# A nanobody against a DUF192 protein

The target was a DUF192 domain-containing protein from Mesoaciditogaceae, possibly one domain of a longer chain. Its site combined a helix near the N-terminus with neighbouring strands and loops.

Target sequence: MSEKSREFFAEWLFDHKPEVVVINSIGMVEFFRIPFRISLKYIGNSYLFAVQIEKGERFELEIESDFNALCSDKYDAHTLLIVDSKSSIEIVEDYKV

Starting nanobody: QVQLVESGGGLVQAGGSLRLSCAASGRTDDIDEYGWFRQAPGKEREFVAVVDWDGDFTDYAHSVKGRFTISRDNAKNTVYLQMNSLKPEDTAVYYCAVNGFDDFTGQYVYWGQGTQVTVSS

Predicted starting complex, target first:
């Protein structure tokens, strides 16, 4: 399951231009608008999702290794959704102008 | 802008090896990841491998794991795909792609023109 989700993330990232990232986790909501860089990297028993904003500012969230990834049109645009038991990450292309 | 030029494709017997190269030029400082993708006739383009720009992270499609290795040479601004134990189903046009970030335009993607790999039985 998680191997296929990682492949889906890579395929999505190379076909789309994310403009917004929304993170919902227990006790936390974060909203990022371009300019940013995103990554999802395996760190041994989980994944580290990161949003790099200018000048070394960086947000990191650990995602369970059995996370799910799927595509959604929640914001009238192509949205990649990453979900585990505690968090959701929405990565949005063509965010409503 | 980033320009990508693939090379190293060709015809090879099943069980053989090939090494693909992708030379990047232009504004390469903002590249986050290099990727290799492939598209066989009548099929959708599929992910093969990715490496981040500093080389700390690699990942592979399940179908090539253990047989293909992505690597990079920062001195040459070049990424490689070493393909071993090739099978007829690996026959495809192989594309290099980069994603990155520009402070003005945000996230970007550029694609190479592709190099043909043909694996004969």
């Amino acid at each position: 399951m998680s191997e296929k989700s990682r492949e889906f993330f890579a395929e999505w990232l190379f076909d789309h231009k994310p403009e917004v990232v929304v993170i919902n986790s227990i006790g936390m909501v974060e909203f990022f608008r371009i300019p940013f860089r995103i990554s999802l990297k395996y760190i041994g028993n989980s994944y580290l999702f990161a949003v790099q904003i200018e000048k070394g500012e960086r947000f990191e969230l650990e995602i369970e290794s059995d996370f799910n990834a799927l595509c959604s049109d929640k914001y009238d645009a192509h949205t990649l959704l990453i979900v585990d038991s505690k968090s959701s990450i929405e990565i949005v292309e063509d965010y409503k102008v | 802008q980033v320009q990508l030029v693939e090379s190293g494709g060709g015809l090879v017997q099943a069980g053989g090896s090939l090494r693909l190269s992708c030379a990047a030029s232009g504004r390469t400082d903002d590249i986050d990841e290099y990727g290799w993708f492939r598209q066989a006739p009548g099929k959708e383009r599929e992910f093969v491998a990715v490496v981040d720009w500093d080389g700390d992270f690699t990942d592979y499609a399940h179908s090539v794991k253990g047989r293909f290795t992505i690597s990079r040479d920062n001195a040459k601004n070049t990424v490689y795909l070493q393909m071993n134990s090739l099978k007829p189903e690996d026959t495809a046009v192989y594309y290099c792609a980069v994603n990155g970030f520009d402070d003005f335009t945000g996230q970007y993607v550029y694609w190479g023109q592709g190099t043909q790999v043909t694996v004969s039985s």

Residues are numbered sequentially along each chain, without an antibody numbering scheme. All structures and binding effects here were computed, not measured, and may be mistaken.

The target's helix presented Phe14 among the charged Arg6, Glu7, Glu11 and Asp15, while its strands offered Arg37, Lys41 and Tyr42. The nanobody met the helix largely through its framework and CDR3, and the strands through all three CDR loops. Each trial was built on and compared with the incumbent, the best design up to that point.

## The strands and the helix beside them

Trial 1 changed binder Phe57 to Tyr and Thr105 to Gly. Phe57, in CDR2, lay against target Lys41 and Tyr42, while Thr105, in CDR3, grazed target Ile34. The pair was predicted to be advantageous, and both swaps entered the incumbent. Tyr57 kept the packing and added a hydrogen bond to the target's Tyr42 backbone, while Gly105 only brushed target Lys17 and Ile34. The new hydroxyl may have helped, but neither swap was tested alone.

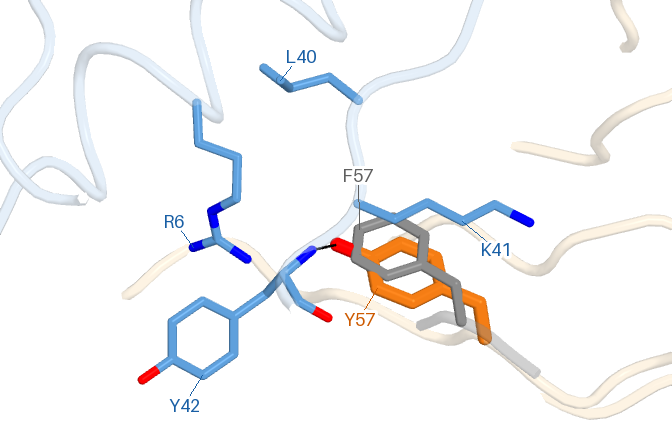
Binder Phe57 to Tyr near target Arg6, Leu40, Lys41 and Tyr42, with the old side chain gray, the new one orange and the target's residues blue. Throughout, dashed lines are the polar contacts of just the one model drawn; the discussion ignores those that don't recur across predictions.

Trial 2 combined binder Asp32 to Tyr with Val50 to Phe. Asp32, in CDR1, formed a salt bridge with target Arg37, and Val50, in CDR2, packed against target Phe14. Together they were predicted to be severely damaging. The variant could not be placed on the target with confidence, so lost charge pairing and crowding both remained possible causes.

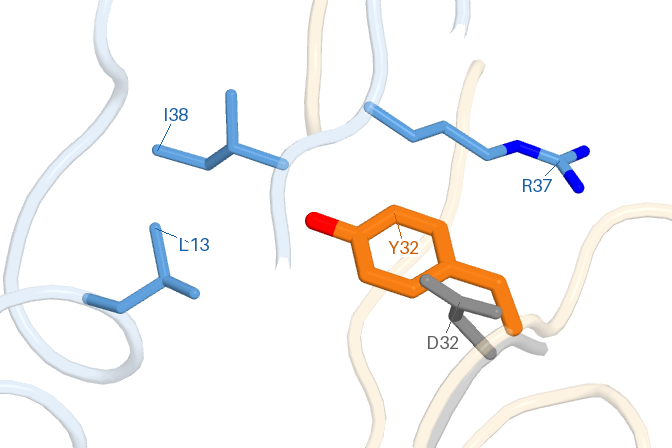
Binder Asp32 to Tyr near target Leu13, Arg37 and Ile38.

Trial 3 took binder Val50 to Tyr on its own, again replacing the small side chain against target Phe14. This was predicted to be damaging. Tyr50 made only glancing contact with target Phe14, Leu40 and Lys41, which suggested that a large ring could not settle where valine had fitted.

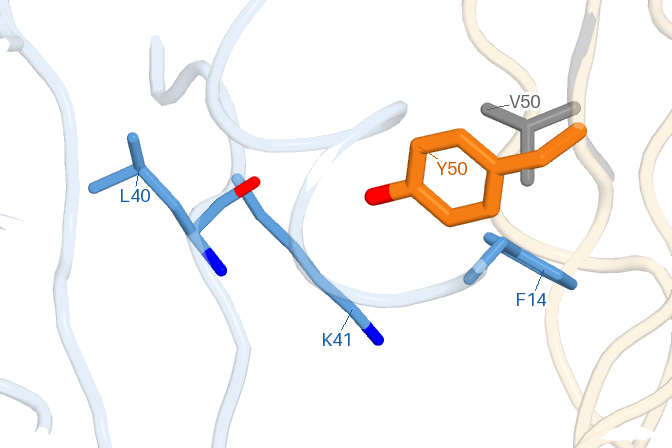
Binder Val50 to Tyr near target Phe14, Leu40 and Lys41.

In trial 4, the swap was binder Asn99 to Arg, at a CDR3 position resting on target Phe14. It was predicted to be advantageous and joined the incumbent. Arg99 packed against both Leu13 and Phe14 of the target, and binder Gln107 gained a hydrogen bond to the target's His16 backbone. Arginine's long, flexible stem probably covered this hydrophobic patch better than the short asparagine.

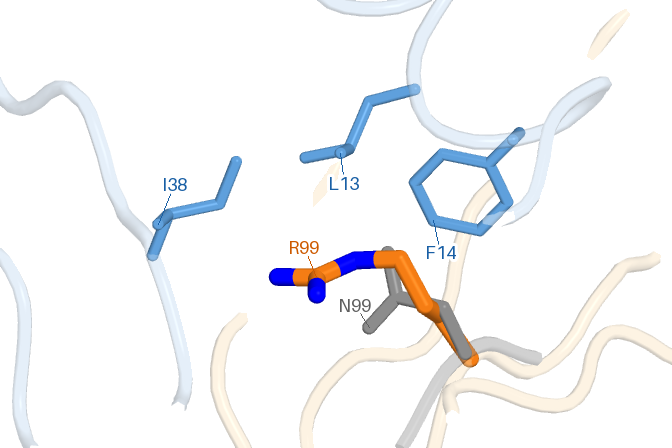
Binder Asn99 to Arg near target Leu13, Phe14 and Ile38.

## CDR2 and CDR1 opposite the basic residues

Trial 5 changed binder Tyr57 to Gln, removing the ring that lay on target Lys41 and Tyr42 and hydrogen-bonded to the latter's backbone. The swap was predicted to be damaging. Gln57 retained only the Lys41 contact, although binder Asp59 gained packing on target Arg6. A flexible amide seemed a poor substitute for a broad aromatic face.

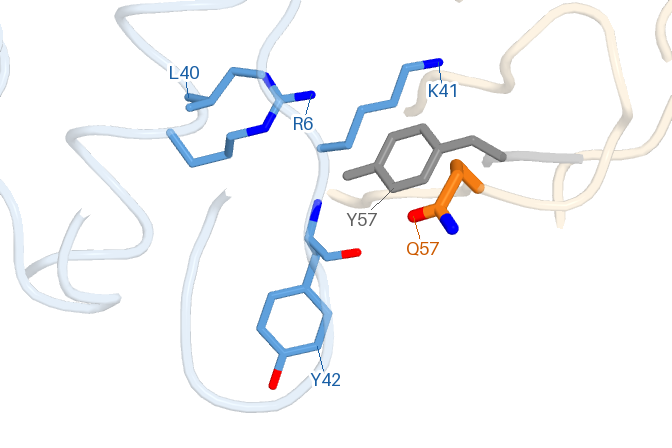
Binder Tyr57 to Gln near target Arg6, Leu40, Lys41 and Tyr42.

Binder Asp59 to Tyr, in trial 6, replaced the CDR2 residue that formed a salt bridge with target Arg6. A damaging effect was predicted. Tyr59 packed on Arg6 but could not pair with its charge. Binder Tyr57 also lost its hydrogen bond to target Tyr42, and binder Ala61 left target Glu7. The ring apparently gave back less than the carboxylate had supplied.

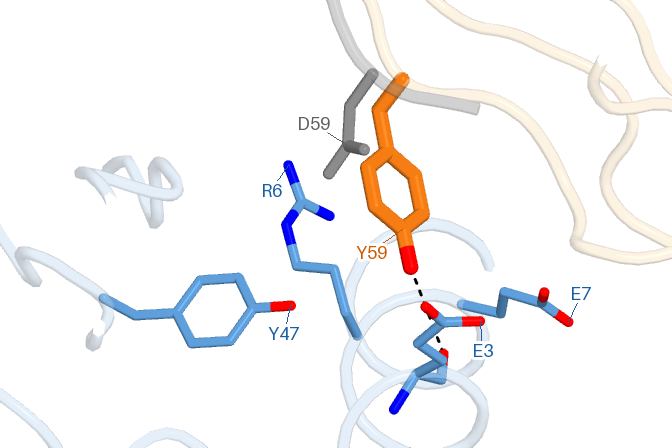
Binder Asp59 to Tyr near target Glu3, Arg6, Glu7 and Tyr47.

Trial 7 paired binder Asp32 to Lys with Phe101 to Leu. In this incumbent, Asp32 only skimmed target Arg37, while Phe101, in CDR3, packed against it. The combination was predicted to be damaging. Lys32 lay against Arg37, Leu101 barely reached target Phe36 and Glu54, and binder Gln107 lost its bond to target His16. Either the adjacent positive charges or the missing ring could have been responsible.

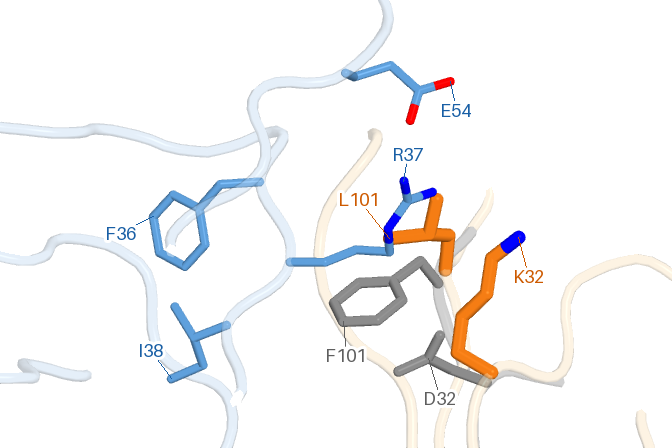
Binder Phe101 to Leu and Asp32 to Lys near target Phe36, Arg37, Ile38 and Glu54.

## Around target Phe14 and its flanks

Trial 8 changed binder Arg99 to Tyr, at the position covering target Leu13 and Phe14. This was predicted to be strongly damaging. Tyr99 packed on the same residues, and binder Trp111 gained a hydrogen bond to the target's Phe14 backbone, while binder Gln107 lost one to the Leu13 backbone. These changes hardly explained so large an effect, though arginine's flexibility or charge may have mattered.

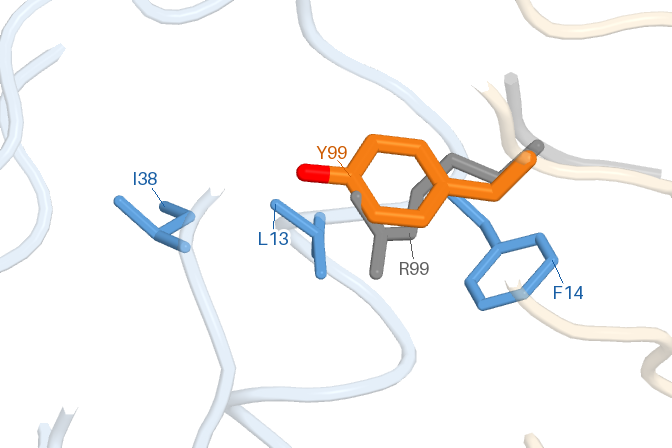
Binder Arg99 to Tyr near target Leu13, Phe14 and Ile38.

Trial 9 repeated binder Val50 to Tyr, now with Arg99 present and the valine still against target Phe14. Here the swap was predicted to be severely damaging. Tyr50 lost Phe14 and merely grazed target Lys41. Binder Asp59, Arg99 and Phe101 gained contacts with target Arg6, Ile38 and Phe36, respectively, but these did not compensate. Again, the ring was probably too bulky.

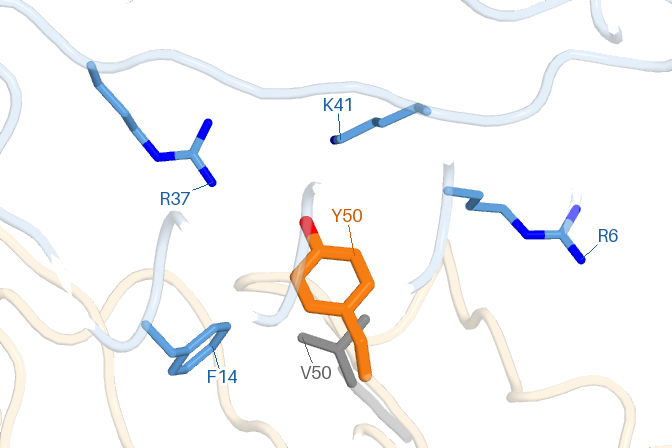
Binder Val50 to Tyr near target Arg6, Phe14, Arg37 and Lys41.

In trial 10, binder Tyr34 to Trp accompanied Phe101 to Asp. Tyr34, in CDR1, lightly touched target Phe14, and Phe101 lay on target Arg37. The two together were predicted to be damaging. Trp34 had no stable target contact, while Asp101 packed on Arg37 and formed a salt bridge with it. Binder Gln107 lost its bond to target Leu13. The new ion pair was evidently insufficient, although the cost could not be assigned to either swap.

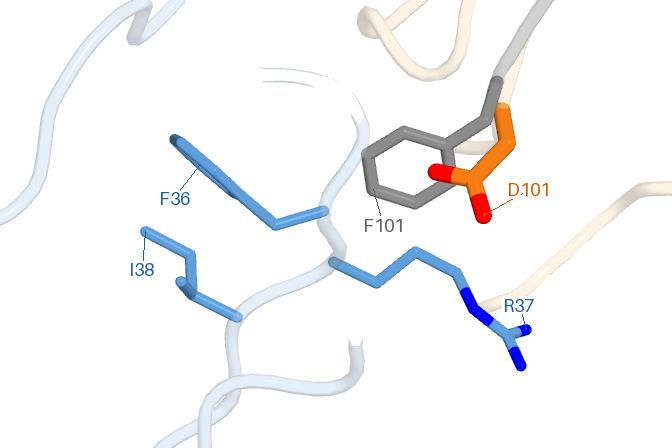
Binder Phe101 to Asp near target Phe36, Arg37 and Ile38.

Trial 11 changed binder Ala97 to Gly, deleting a CDR3 methyl group that touched target Phe14. Heavily damaging was the prediction. Gly97 held no lasting contact, and the nanobody shifted. Binder Arg99 came off Phe14 and Gln107 left target Leu13 and Pro18, while binder Arg45 moved onto Phe14, among other gains. The methyl probably helped seat the target's ring, and glycine may also have loosened the backbone.

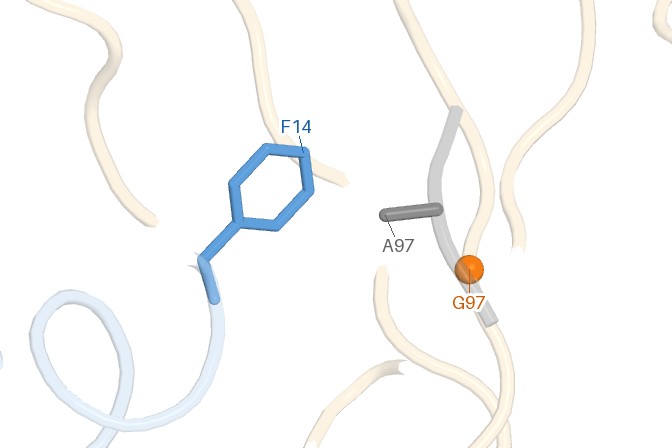
Binder Ala97 to Gly beside target Phe14.

Trial 12 changed binder Asp59 to Arg, reversing the charge of the residue salt-bridged to target Arg6. The swap was predicted to be highly damaging, and no reliable binding arrangement emerged. Repulsion between the arginines was a plausible cause. Taken with the tyrosine variant, this pointed to a preference for a small acidic side chain.

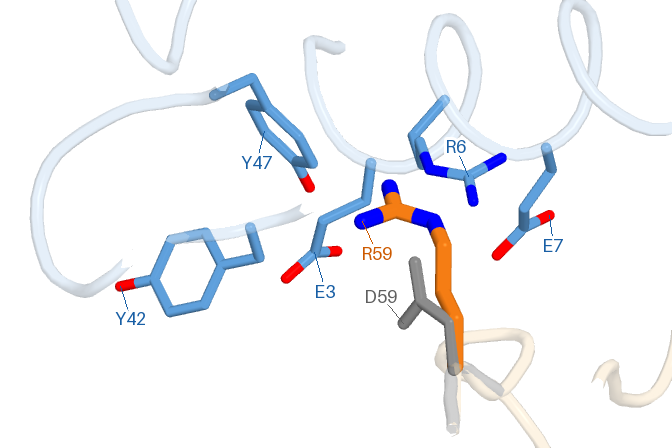
Binder Asp59 to Arg, laid onto the earlier design's pose, near target Glu3, Arg6, Glu7, Tyr42 and Tyr47.

Binder Val109 to Thr, in trial 13, altered another CDR3 residue packed against target Phe14. It was predicted to be damaging. Thr109 kept that contact, while binder Arg99 gained a hydrogen bond to the target's Ile38 backbone and binder Phe101 gained packing on target Phe36. Threonine has nearly valine's shape, so the likely cost was a polar hydroxyl in a hydrophobic setting.

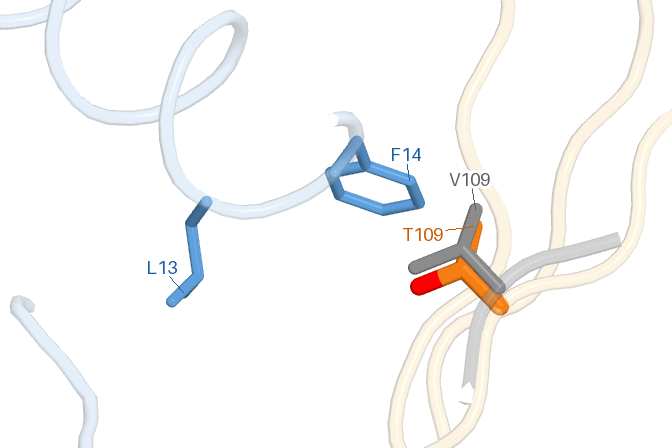
Binder Val109 to Thr near target Leu13 and Phe14.

Trial 14 changed binder Glu33 to Gly, at a CDR1 position in faint contact with target Phe14. The predicted effect was damaging. Gly33 touched Phe14 just as faintly. Binder Asp54 gained a salt bridge with target Lys41, and binder Asp59 and Tyr60 made new contacts with target Arg6, while binder Ala61 left target Glu7. The contacts offered no clear explanation, though glycine may have made the loop too mobile.

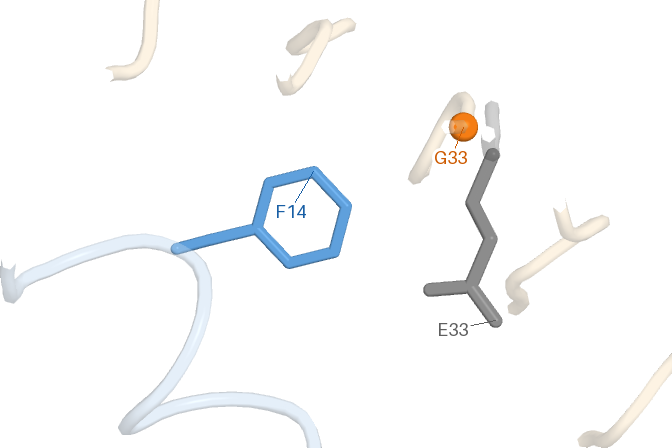
Binder Glu33 to Gly near target Phe14.

## CDR2 around target Lys41

In trial 15, binder Asp52 to Thr replaced a CDR2 residue that formed a salt bridge with target Lys41. This was predicted to be damaging. Thr52 scarcely touched the lysine, and binder His62 lost its hydrogen bond to target Glu3. The charge pair had probably gone with nothing to replace it.

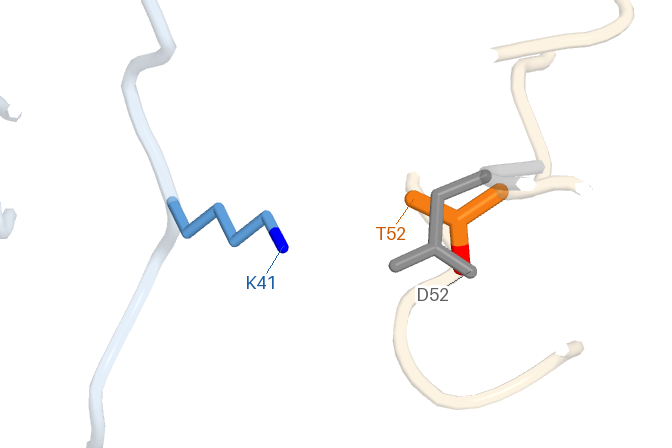
Binder Asp52 to Thr near target Lys41.

Trial 16 combined binder Asp52 to Asn with Tyr57 to Arg. Both old residues engaged target Lys41, and Tyr57 also packed against and hydrogen-bonded to target Tyr42. The pair was predicted to be very damaging. Asn52 touched Lys41 without a salt bridge, while Arg57 lay on target Lys41 and Ile43 and lost Tyr42. Removing an acid and adding a base beside a lysine was probably unfavorable, but the two effects were not separated.

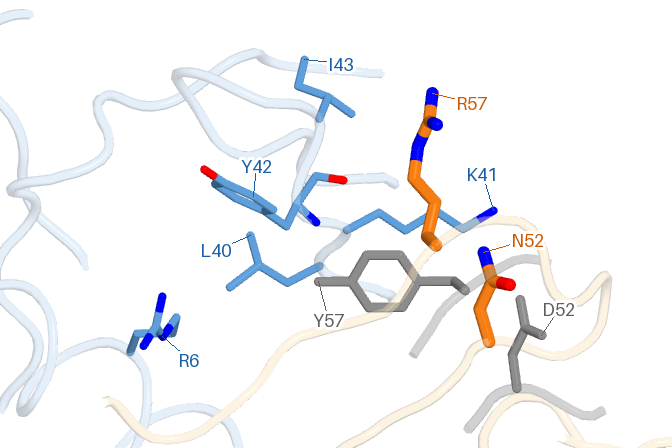
Binder Tyr57 to Arg and Asp52 to Asn near target Arg6, Leu40, Lys41, Tyr42 and Ile43.

Trial 17 changed binder Tyr57 to Leu, putting an aliphatic group where the ring had met target Lys41 and Tyr42. It was predicted to be damaging. Leu57 held only Lys41. Binder Asp59 gained contacts with target Arg6 and Tyr47, and binder His62 traded its hydrogen bond to target Glu3 for one to Glu7. As with glutamine, the result suggested that the aromatic ring mattered, and hydrophobicity alone seemed insufficient.

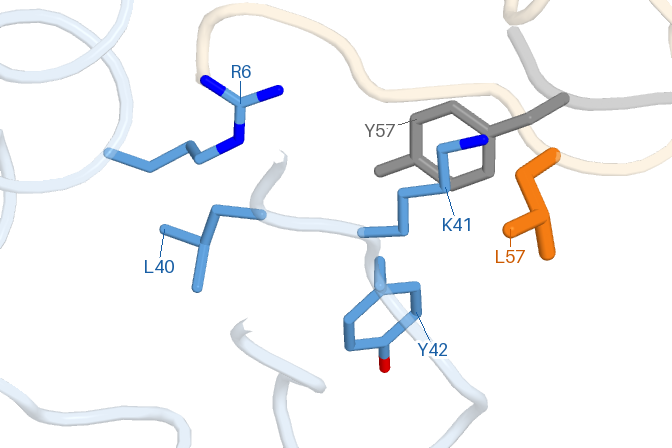
Binder Tyr57 to Leu near target Arg6, Leu40, Lys41 and Tyr42.

Trial 18 changed binder Asp52 to Ala, again removing the carboxylate paired with target Lys41. The swap was predicted to be advantageous and was kept. Ala52 made no persistent target contact, but binder Asp56 now packed on Lys41 and formed a salt bridge with it. Binder Phe37 gained packing on target Ala10, while binder Tyr57 and His62 lost hydrogen bonds to target Tyr42 and Glu3. Alanine may have allowed the neighbouring aspartate to take over, which was not seen with threonine or in the asparagine variant.

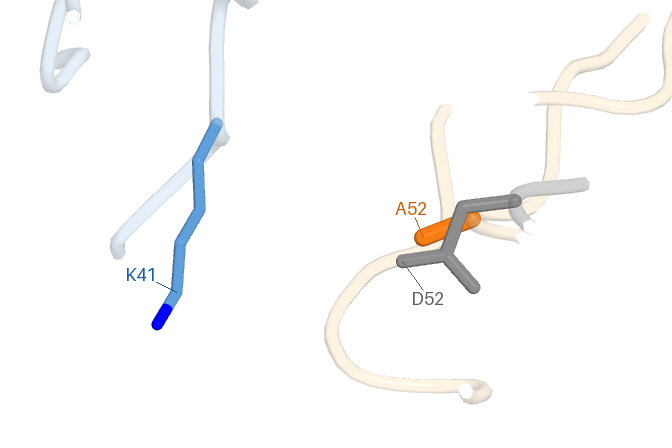
Binder Asp52 to Ala near target Lys41.

## The whole interface

The best design overall carried Asp52 to Ala, Phe57 to Tyr, Asn99 to Arg and Thr105 to Gly. It was predicted to be far better than the starting nanobody, with moderate confidence in the modelled interface.

Final nanobody: QVQLVESGGGLVQAGGSLRLSCAASGRTDDIDEYGWFRQAPGKEREFVAVVAWDGDYTDYAHSVKGRFTISRDNAKNTVYLQMNSLKPEDTAVYYCAVRGFDDFGGQYVYWGQGTQVTVSS

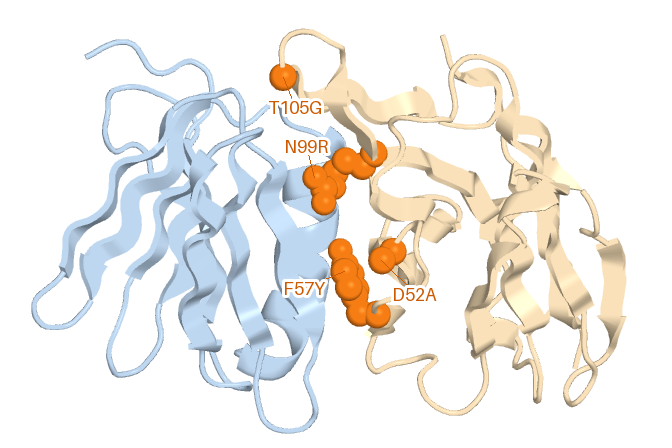
The final complex, with the target pale blue, the binder pale orange and side chains that differ from the start shown as orange spheres.

Above all, the predictions favored a snug hydrophobic seat for target Phe14, with small nonpolar side chains at binder Val50, Ala97 and Val109. Long, flexible binder Arg99 extended that cover to target Leu13. Binder Phe37, Phe47 and Trp111 also lined the helix, and binder Arg45 paired with target Asp15, but these framework positions were never varied.

Around that seat, the predictions favored binder Asp59 opposite target Arg6, and an acidic partner for target Lys41, best supplied by binder Asp56 with a small Ala52 nearby. Binder position 57 suited an aromatic ring, which ended up on target Ser39 and Lys41 without its earlier hydrogen bond to Tyr42. Binder Asp32 and Phe101 met target Arg37, though their separate contributions remained uncertain.

The predictions argued against bulky rings at binder positions 50, 59 and 99, glycine at 33 or 97, a hydroxyl at 109, and positive charge facing the target's basic residues. Added contacts often failed to make up for a poorer fit around target Phe14 or a lost charge partner.